The target is cysteine dioxygenase from Alphaproteobacteria, or possibly one domain of it: MTYSLDAFAKDLKQVLTQGQSPVQLEESRKLVEKALKDPEFVEANLGETAEGERKIVYEDPDLGFCILTHVYKGAKTGNPHDHGPSWAIYGQAFGETKMTEYDIVEPPQGDKPGKVKERESYKMVPGDARVYQVGDVHCPERQSETRLIRIEGMNMIGVKRTPLVPA

The starting design is a helical minibinder of 79 residues: SEELERALRRIRRFYAERRQALNQRYYEAFQQAYGQPNRKERFAELWERYQEERARLDREQQRRERAVEREFRRRYRRQ

Backbone model:
């Protein structure tokens, strides 16, 4: 049986309707892993015809969470960031991403960036999914083509990033 | 009809702008909470309030869309 985007969205909604605490986010992470284990799901949503470095493919009309796809055709390294007031779940579908997580050592103050210090790094490979709670600071490093699915707790279009820099 | 579609697009644009403004306000509140010693609890409170306000906007949008659909259906029944 093929795990469709619609079925995935419905399963996520069933979990997130109960709450959005770490318990529900962990259950949602398991659903992302389930989707990534289905080669037809990956091909349909993140295969050769997929494009766009950030594309919202589903926005839930009741809860507001979004399912996104990201296709990076070449190397792409981000900056330390969180997702503002939202949590996020990353699911690696193709290629590898080095993920670094940070501790905040000086909080941001208005336009003055906060300062962060590396805490740990790890590699995400196809099939891996990871939860970033509200306020968790992370930075992806991608050395070549990568494709991932992302769940964000709200639509982030137009929302300014938390200003953060390395300490 | 094209008139109905335009009316719905106007409503959808209006609420898309309101949701964007709501998101920005909660981002700003989240940033202010970063400097508080109880920031994790404050983040949870902000998230709950955001969800409540988001739900209110979505219900209001649905109500307005249904009202417009009813008005167009009523108008075309008289033809």
């Amino acid at each position: 049986m093929t795990y469709s985007l619609d079925a995935f969205a419905k399963d996520l909604k069933q979990v997130l309707t109960q709450g959005q605490s770490p318990v529900q986010l962990e259950e949602s992470r398991k659903l992302v892993e389930k989707a990534l284990k289905d080669p037809e799901f990956v091909e349909a949503n993140l295969g050769e015809t997929a494009e766009g470095e950030r594309k919202i493919v589903y926005e839930d009309p009741d809860l507001g969470f979004c399912i996104l796809t990201h296709v990076y055709k070449g190397a792409k390294t981000g900056n330390p960031h969180d997702h503002g007031p939202s949590w996020a779940i990353y699911g690696q579908a193709f290629g590898e991403t080095k993920m670094t997580e940070y501790d905040i050592v000086e909080p941001p103050q208005g336009d003055k960036p906060g300062k962060v210090k590396e805490r740990e790094s790890y590699k995400m490979v196809p099939g891996d999914a990871r939860v970033y709670q509200v306020g968790d600071v992370h930075c992806p490093e991608r050395q070549s083509e990568t494709r991932l699915i992302r769940i964000e707790g709200m639509n982030m279009i137009g929302v300014k990033r938390t200003p953060l820099v390395p300490a | 009809s094209e008139e109905l579609e335009r009316a719905l697009r106007r409503i959808r644009r209006f609420y898309a702008e309101r949701r964007q403004a709501l998101n920005q306000r909660y981002y700003e509140a989240f940033q202010q909470a970063y400097g508080q010693p109880n920031r994790k609890e404050r983040f949870a409170e902000l998230w709950e309030r955001y969800q409540e306000e988001r739900a209110r906007l979505d219900r209001e949008q649905q109500r307005r869309e249904r009202a417009v659909e009813r008005e167009f259906r009523r108008r075309y029944r008289r033809q």

The site consists mostly of loops. It includes the target's Gln20 and the stretches Asp60 to Gly64, Asp82 to Trp87, Ile104 to Gln109, Val134 to Asp136 and Gly153 to Pro163. All structures and effects on binding described here come from a predictive model, with no laboratory measurement behind them. Each variant is made from, and compared with, the best design so far, called the parent sequence.

The first variant, Tyr27Lys/Arg39Leu/Arg54Lys, changes one residue on the binder's first helix and two on its second. The starting design cannot be placed reliably on the target, so the old residues have no assignable contacts. The predicted effect is negative. The variant cannot be placed either, which leaves no structural explanation, and the starting design remains the parent sequence.

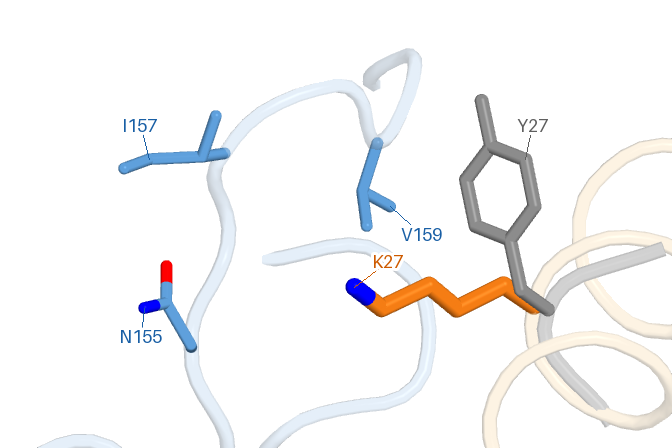
Tyr27Lys near target Asn155, Ile157 and Val159, with the old binder laid onto the new pose, the old side chain in gray, the new one in orange and target residues in blue. Only one of the repeated predictions is pictured each time, with dashes for its possible hydrogen bonds; some don't hold up in repeat predictions, and the text doesn't count them.

Asn23Lys replaces a short amide on the first helix, again without known partners, with a long, positively charged side chain. The mutation is predicted to improve binding. The binder now takes a defined position, in which Lys23 lies against target Met154 and forms a hydrogen bond to the backbone of target Asn155. Lysine probably suits this spot because its methylene groups can cover a nonpolar neighbor while its amino group reaches a backbone carbonyl. Lys23 is carried forward.

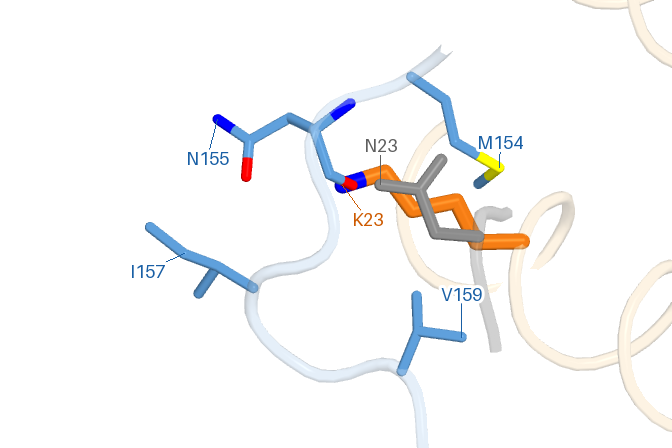
Asn23Lys with target Met154, Asn155, Ile157 and Val159.

Arg54Met alters a second-helix residue that hydrogen bonds to the backbone of target Asp62 and Leu63 and rests against Leu63. Predicted affinity is lower. Met54 finds no lasting partner, although the binder's Tyr27 gains a contact with target Val159. Methionine has much of arginine's length but none of its side-chain hydrogen bond donors, which likely costs the binder its hold on this loop. Arg54 stays.

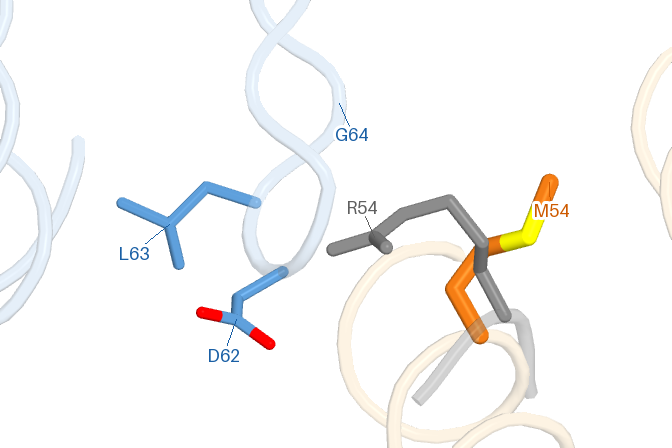
Arg54Met beside target Asp62, Leu63 and Gly64.

In Phe43Leu/Gln51Asn, both side chains become smaller. Phe43 lies over target Val134 and Gly135, while Gln51 only grazes target Gln20, Leu63 and Gly153. The variant is inferior by the score and is discarded. Its position on the target is uncertain. A flat ring may cover the exposed backbone at a glycine better than branched leucine does, but the two mutations cannot be judged separately.

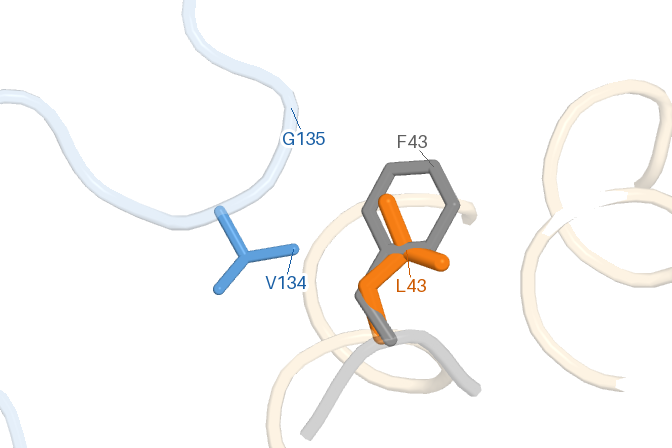
Phe43Leu with target Val134 and Gly135.

Tyr27Ile/Phe30Lys exchanges two aromatic residues on the first helix. Tyr27 contacts target Pro85 and Lys160 and hydrogen bonds to the backbone of Arg161, and Phe30 covers target Gly84, Pro85 and Val134. The pair is predicted to be strongly deleterious, and the parent sequence is retained. The model no longer settles on a binding mode. Aromatic rings stack well on proline, so removing both while bringing a charge to a nonpolar patch is a plausible cause.

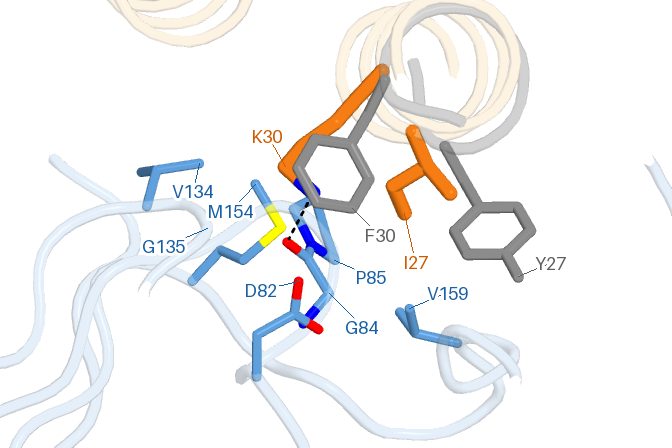
Tyr27Ile and Phe30Lys among target residues including Gly84, Pro85, Val134 and Val159.

Trp47Val changes a second-helix residue that touches target Gln20, Ser86, Trp87, Gly153 and Met154 and also hydrogen bonds to that glutamine. Predicted affinity is far lower, and the binder loses its defined placement. The broad indole ring appears to bridge several separate segments of the target, whereas valine can neither span them nor donate a side-chain hydrogen bond. Because the mutation is made alone, the effect belongs to position 47. Tryptophan is kept.

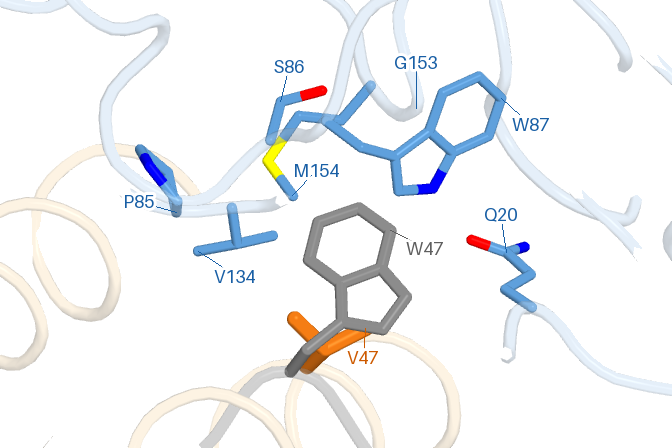
Trp47Val with target Gln20, Ser86, Trp87, Gly153, Met154 and their neighbors.

Tyr26Leu/Arg59Ala changes one residue on each helix. Tyr26 sits against target Pro85 and Met154 and hydrogen bonds to the proline's backbone, while Arg59 has no persistent contact. The predicted effect is positive, and both mutations enter the parent sequence. Leu26 touches the same two target residues without the hydrogen bond, and Ala59 stays clear of the target. Nonpolar packing may therefore be enough at position 26, although the gain could also come from alanine, which favors helices.

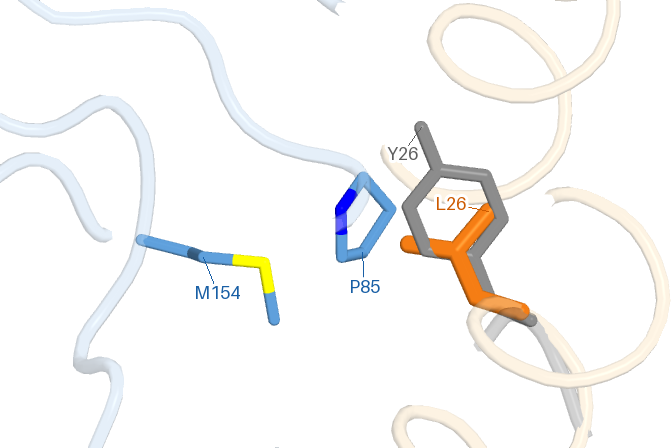
Tyr26Leu against target Pro85 and Met154.

Gly35Arg adds a side chain toward the end of the first helix, where glycine just brushes target Pro107. The mutation is predicted to be beneficial and is adopted. Arg35 extends along target Pro107 and Gln109. Elsewhere, the binder's Tyr34 gains a hydrogen bond to target Thr162, and its Tyr27 loses the one to target Arg161. The added contact surface is a likely reason for the gain, and replacing a flexible glycine may also steady the helix.

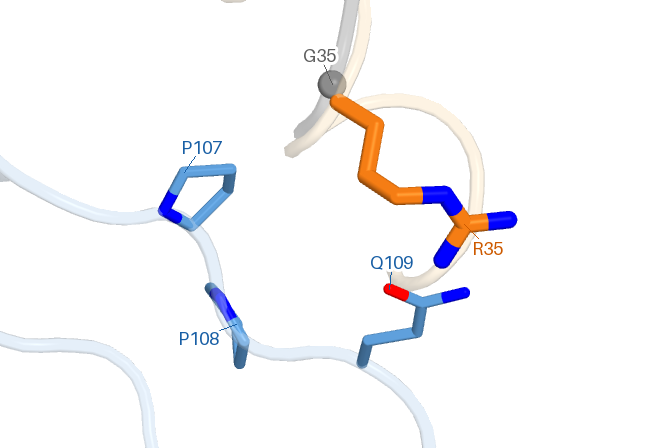
Gly35Arg alongside target Pro107, Pro108 and Gln109.

Phe30Glu/Lys40Leu replaces the ring that covers target Gly84, Pro85 and Val134, together with a second-helix lysine that forms a salt bridge with target Asp136. This is predicted to impair binding severely, and no reliable complex emerges. Each mutation seems mismatched to its surroundings: glutamate brings a charge to a nonpolar surface, and leucine cannot pair with a carboxylate. Either could be responsible, and neither is kept.

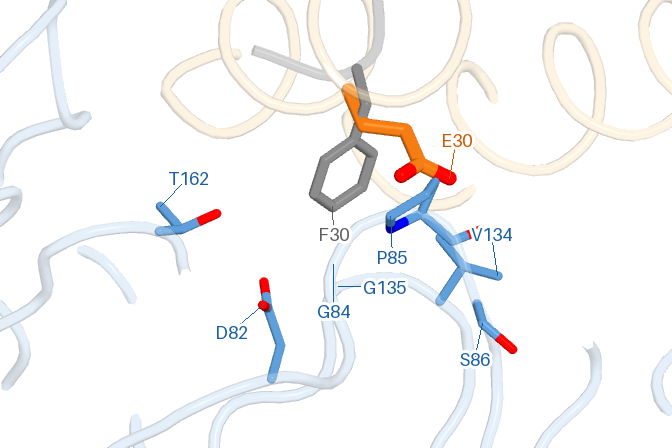
Phe30Glu, with the variant laid onto the earlier design's pose, near target Asp82, Gly84, Pro85 and Val134.

Leu26Phe/Lys40Arg/Phe43Tyr keeps the broad chemical class of each residue. In the parent sequence, Leu26 touches target Pro85, Lys40 pairs with target Asp136, and Phe43 covers target Val134 and Gly135. The variant is far inferior by the score and is dropped. With its placement uncertain, no new contacts can be read. All three replacements are larger, so crowding at one or more positions is a reasonable guess. Conservative mutations can still disturb a close fit.

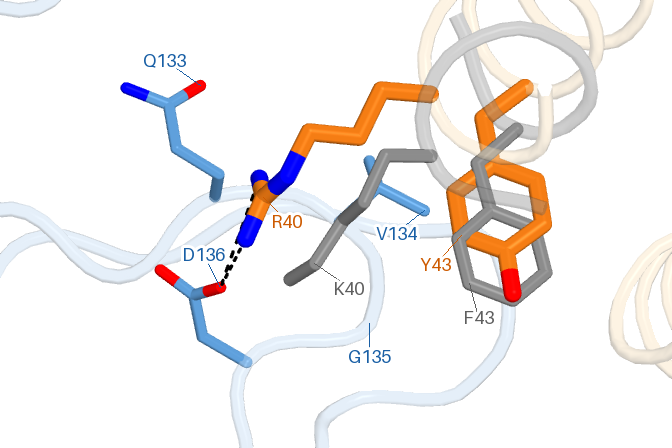
Lys40Arg and Phe43Tyr with target Gln133, Val134, Gly135 and Asp136.

Arg39Ile acts near the start of the second helix, where arginine leans on target Ile104 and hydrogen bonds to its backbone. The predicted effect is strongly negative. Ile39 makes no stable contact, and the binder's Arg35 also loses touch with target Pro107. A short, branched side chain presumably lacks both the reach and the donor groups to hold this edge of the site. Arg39 remains.

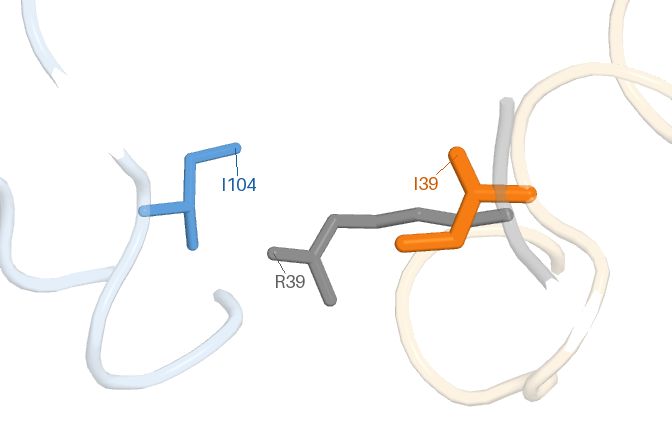
Arg39Ile and target Ile104.

Gln31Asp replaces a first-helix amide that hydrogen bonds to target Thr162. Predicted affinity is much lower, and the model cannot position the binder with confidence. Aspartate is shorter, negatively charged and less favorable within a helix. Any of these properties could matter, so the result does not establish that the hydrogen bond itself is needed. The parent sequence is unchanged.

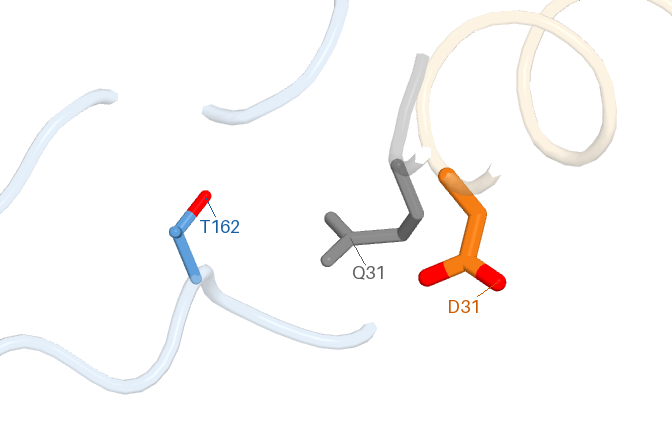
Gln31Asp and target Thr162.

Tyr27Trp/Gln51Met enlarges the ring that rests on target Lys160 and puts a nonpolar chain in place of the glutamine now touching target Gln20. The variant is superior by the score and becomes the parent sequence. Trp27 keeps the contact with target Lys160 and adds a hydrogen bond to its backbone, while Met51 still meets target Gln20. The larger ring and its new bond offer one explanation, though methionine may contribute as well.

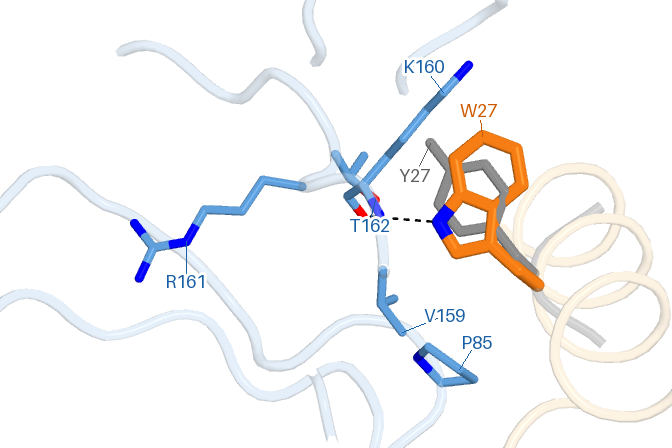
Tyr27Trp with target Pro85, Val159, Lys160, Arg161 and Thr162.

Lys40Val/Met51Ala changes the residues that pair with target Asp136 and lie against target Gln20, respectively. The combination is predicted to be highly deleterious and is set aside. No dependable binding mode remains. Every variant that replaces Lys40 has fared badly, which suggests that lysine's charge and shape both suit this salt bridge. Each also carries other mutations, however, and here the shorter side chain at position 51 may share the blame.

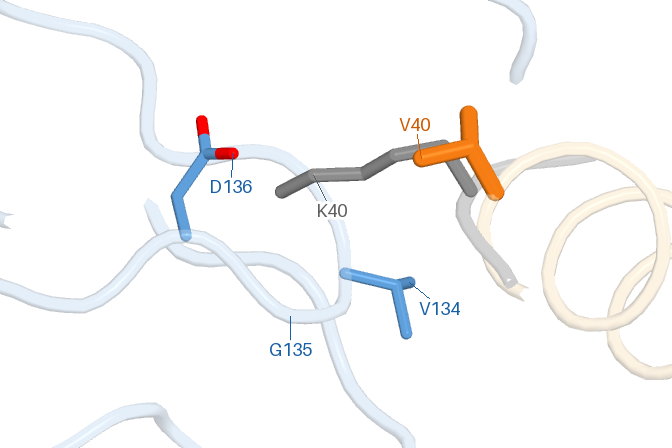
Lys40Val, with the variant laid onto the earlier design's pose, near target Val134, Gly135 and Asp136.

Leu26Pro/Arg54Asn alters the leucine on target Pro85 and the arginine bonded to the backbone of target Asp62 and Leu63. It is predicted to impair binding greatly and is not retained. Pro26 has no steady partner, and Asn54 keeps only the bond to target Asp62. Contacts shift along the first helix: the binder's own Gln20 and Gln24 bond to the backbone of target Ile157 and Gly158, and its Trp27 meets target Arg161, but its Trp27 and Gln31 lose their hydrogen bonds. Proline probably distorts the helix, and asparagine may be too short to substitute for arginine.

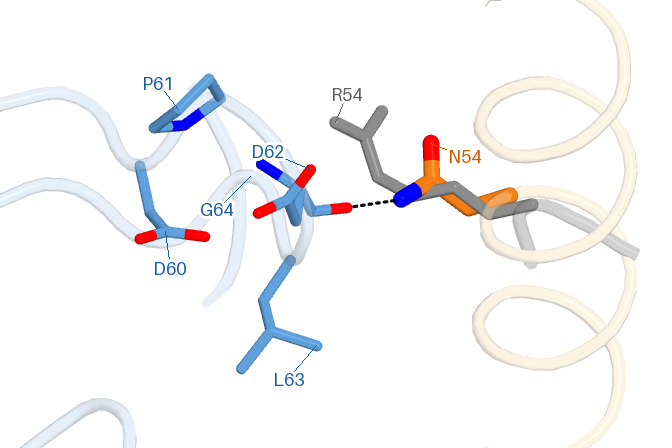
Arg54Asn beside the target segment from Asp60 to Gly64.

Gln31Met/Ala55Val/Asp58Ala makes three positions more hydrophobic. Gln31 hydrogen bonds to target Thr162, while on the second helix Ala55 has no regular contact and Asp58 lies at the fringe of target Asp62. Predicted affinity is higher, and all three mutations are kept. Met31 nestles against target Pro108 and Pro163, Val55 skims target Asp62 and Leu63, and Ala58 settles on that aspartate. The binder's Trp27 trades its hydrogen bond for added contact with target Pro85, Arg161 and Thr162, its Tyr34 loses the bond to target Thr162, and its Arg35 leaves target Pro107. Nonpolar packing on the prolines and relief of repulsion between two aspartates are both plausible reasons. A hydrogen bond from position 31 appears dispensable.

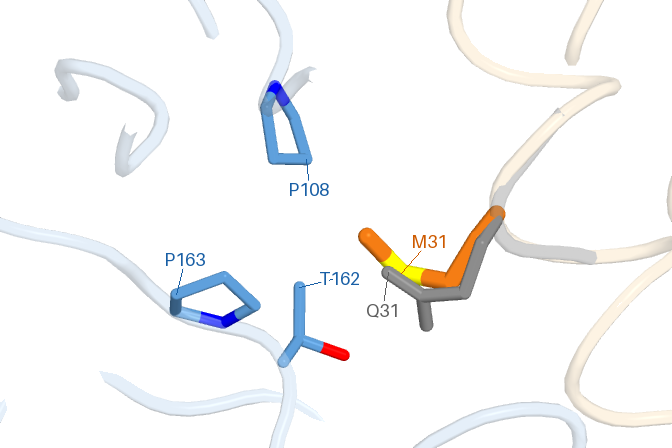
Gln31Met with target Pro108, Thr162 and Pro163.

Gln62Lys/Glu71Arg puts positive charges at two second-helix positions that have no consistent contact with the target. The pair is predicted to be roughly neutral, so the parent sequence stands. The binder's Lys62 forms a salt bridge with the target's Asp62, and Arg71 remains unengaged. An exposed ion pair may gain little over the interactions both charges already have with water.

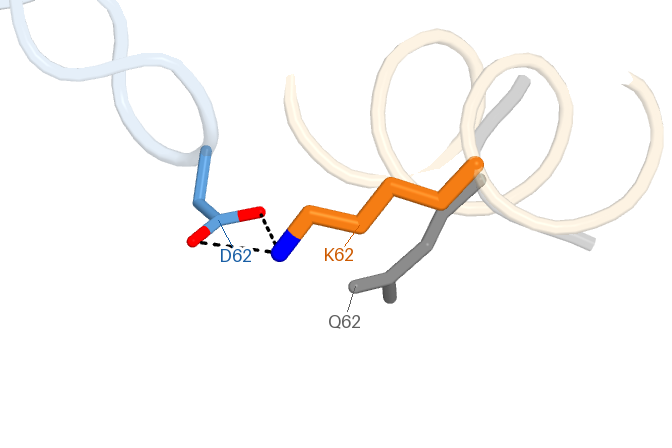
Gln62Lys on the binder and Asp62 on the target.

The best design is therefore Asn23Lys/Tyr26Leu/Tyr27Trp/Gln31Met/Gly35Arg/Gln51Met/Ala55Val/Asp58Ala/Arg59Ala. It is far superior to the starting design by the score, and its interface is predicted with confidence. Its sequence is: SEELERALRRIRRFYAERRQALKQRLWEAFMQAYRQPNRKERFAELWERYMEERVRLAAEQQRRERAVEREFRRRYRRQ

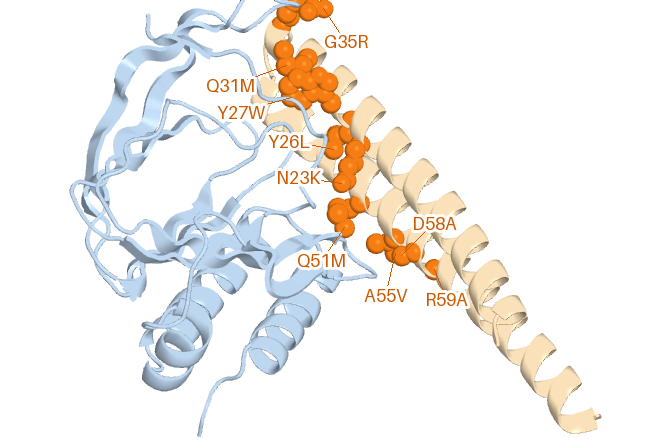
The whole final complex, with the target in pale blue, the binder in pale orange and side chains that differ from the start as orange spheres.

Against this target, the predictions favor an aromatic center. The binder's Trp47 bridges target Gln20, Pro85 to Trp87, Gly153 and Met154, and has the most direct support. Its Trp27 and Phe30 flank target Pro85, and its Phe43 covers target Val134 and Gly135, with Tyr34 and Tyr50 adding contacts that no variant tests. Around these rings the predictions favor nonpolar side chains at binder positions 26, 31, 51 and 58, although each was introduced alongside other mutations.

At the edges, the model prefers long, positively charged binder residues: Lys23 and Arg54 reaching the target's backbone, Arg35 lying on target Gln109, and Lys40 paired with target Asp136. Arg39 is also strongly preferred to isoleucine, although it has no steady contact in the final complex. The predictions argue against shrinking or charging the central rings, replacing the long basic side chains with nonpolar ones, and placing aspartate at position 31 or, probably, proline in the first helix.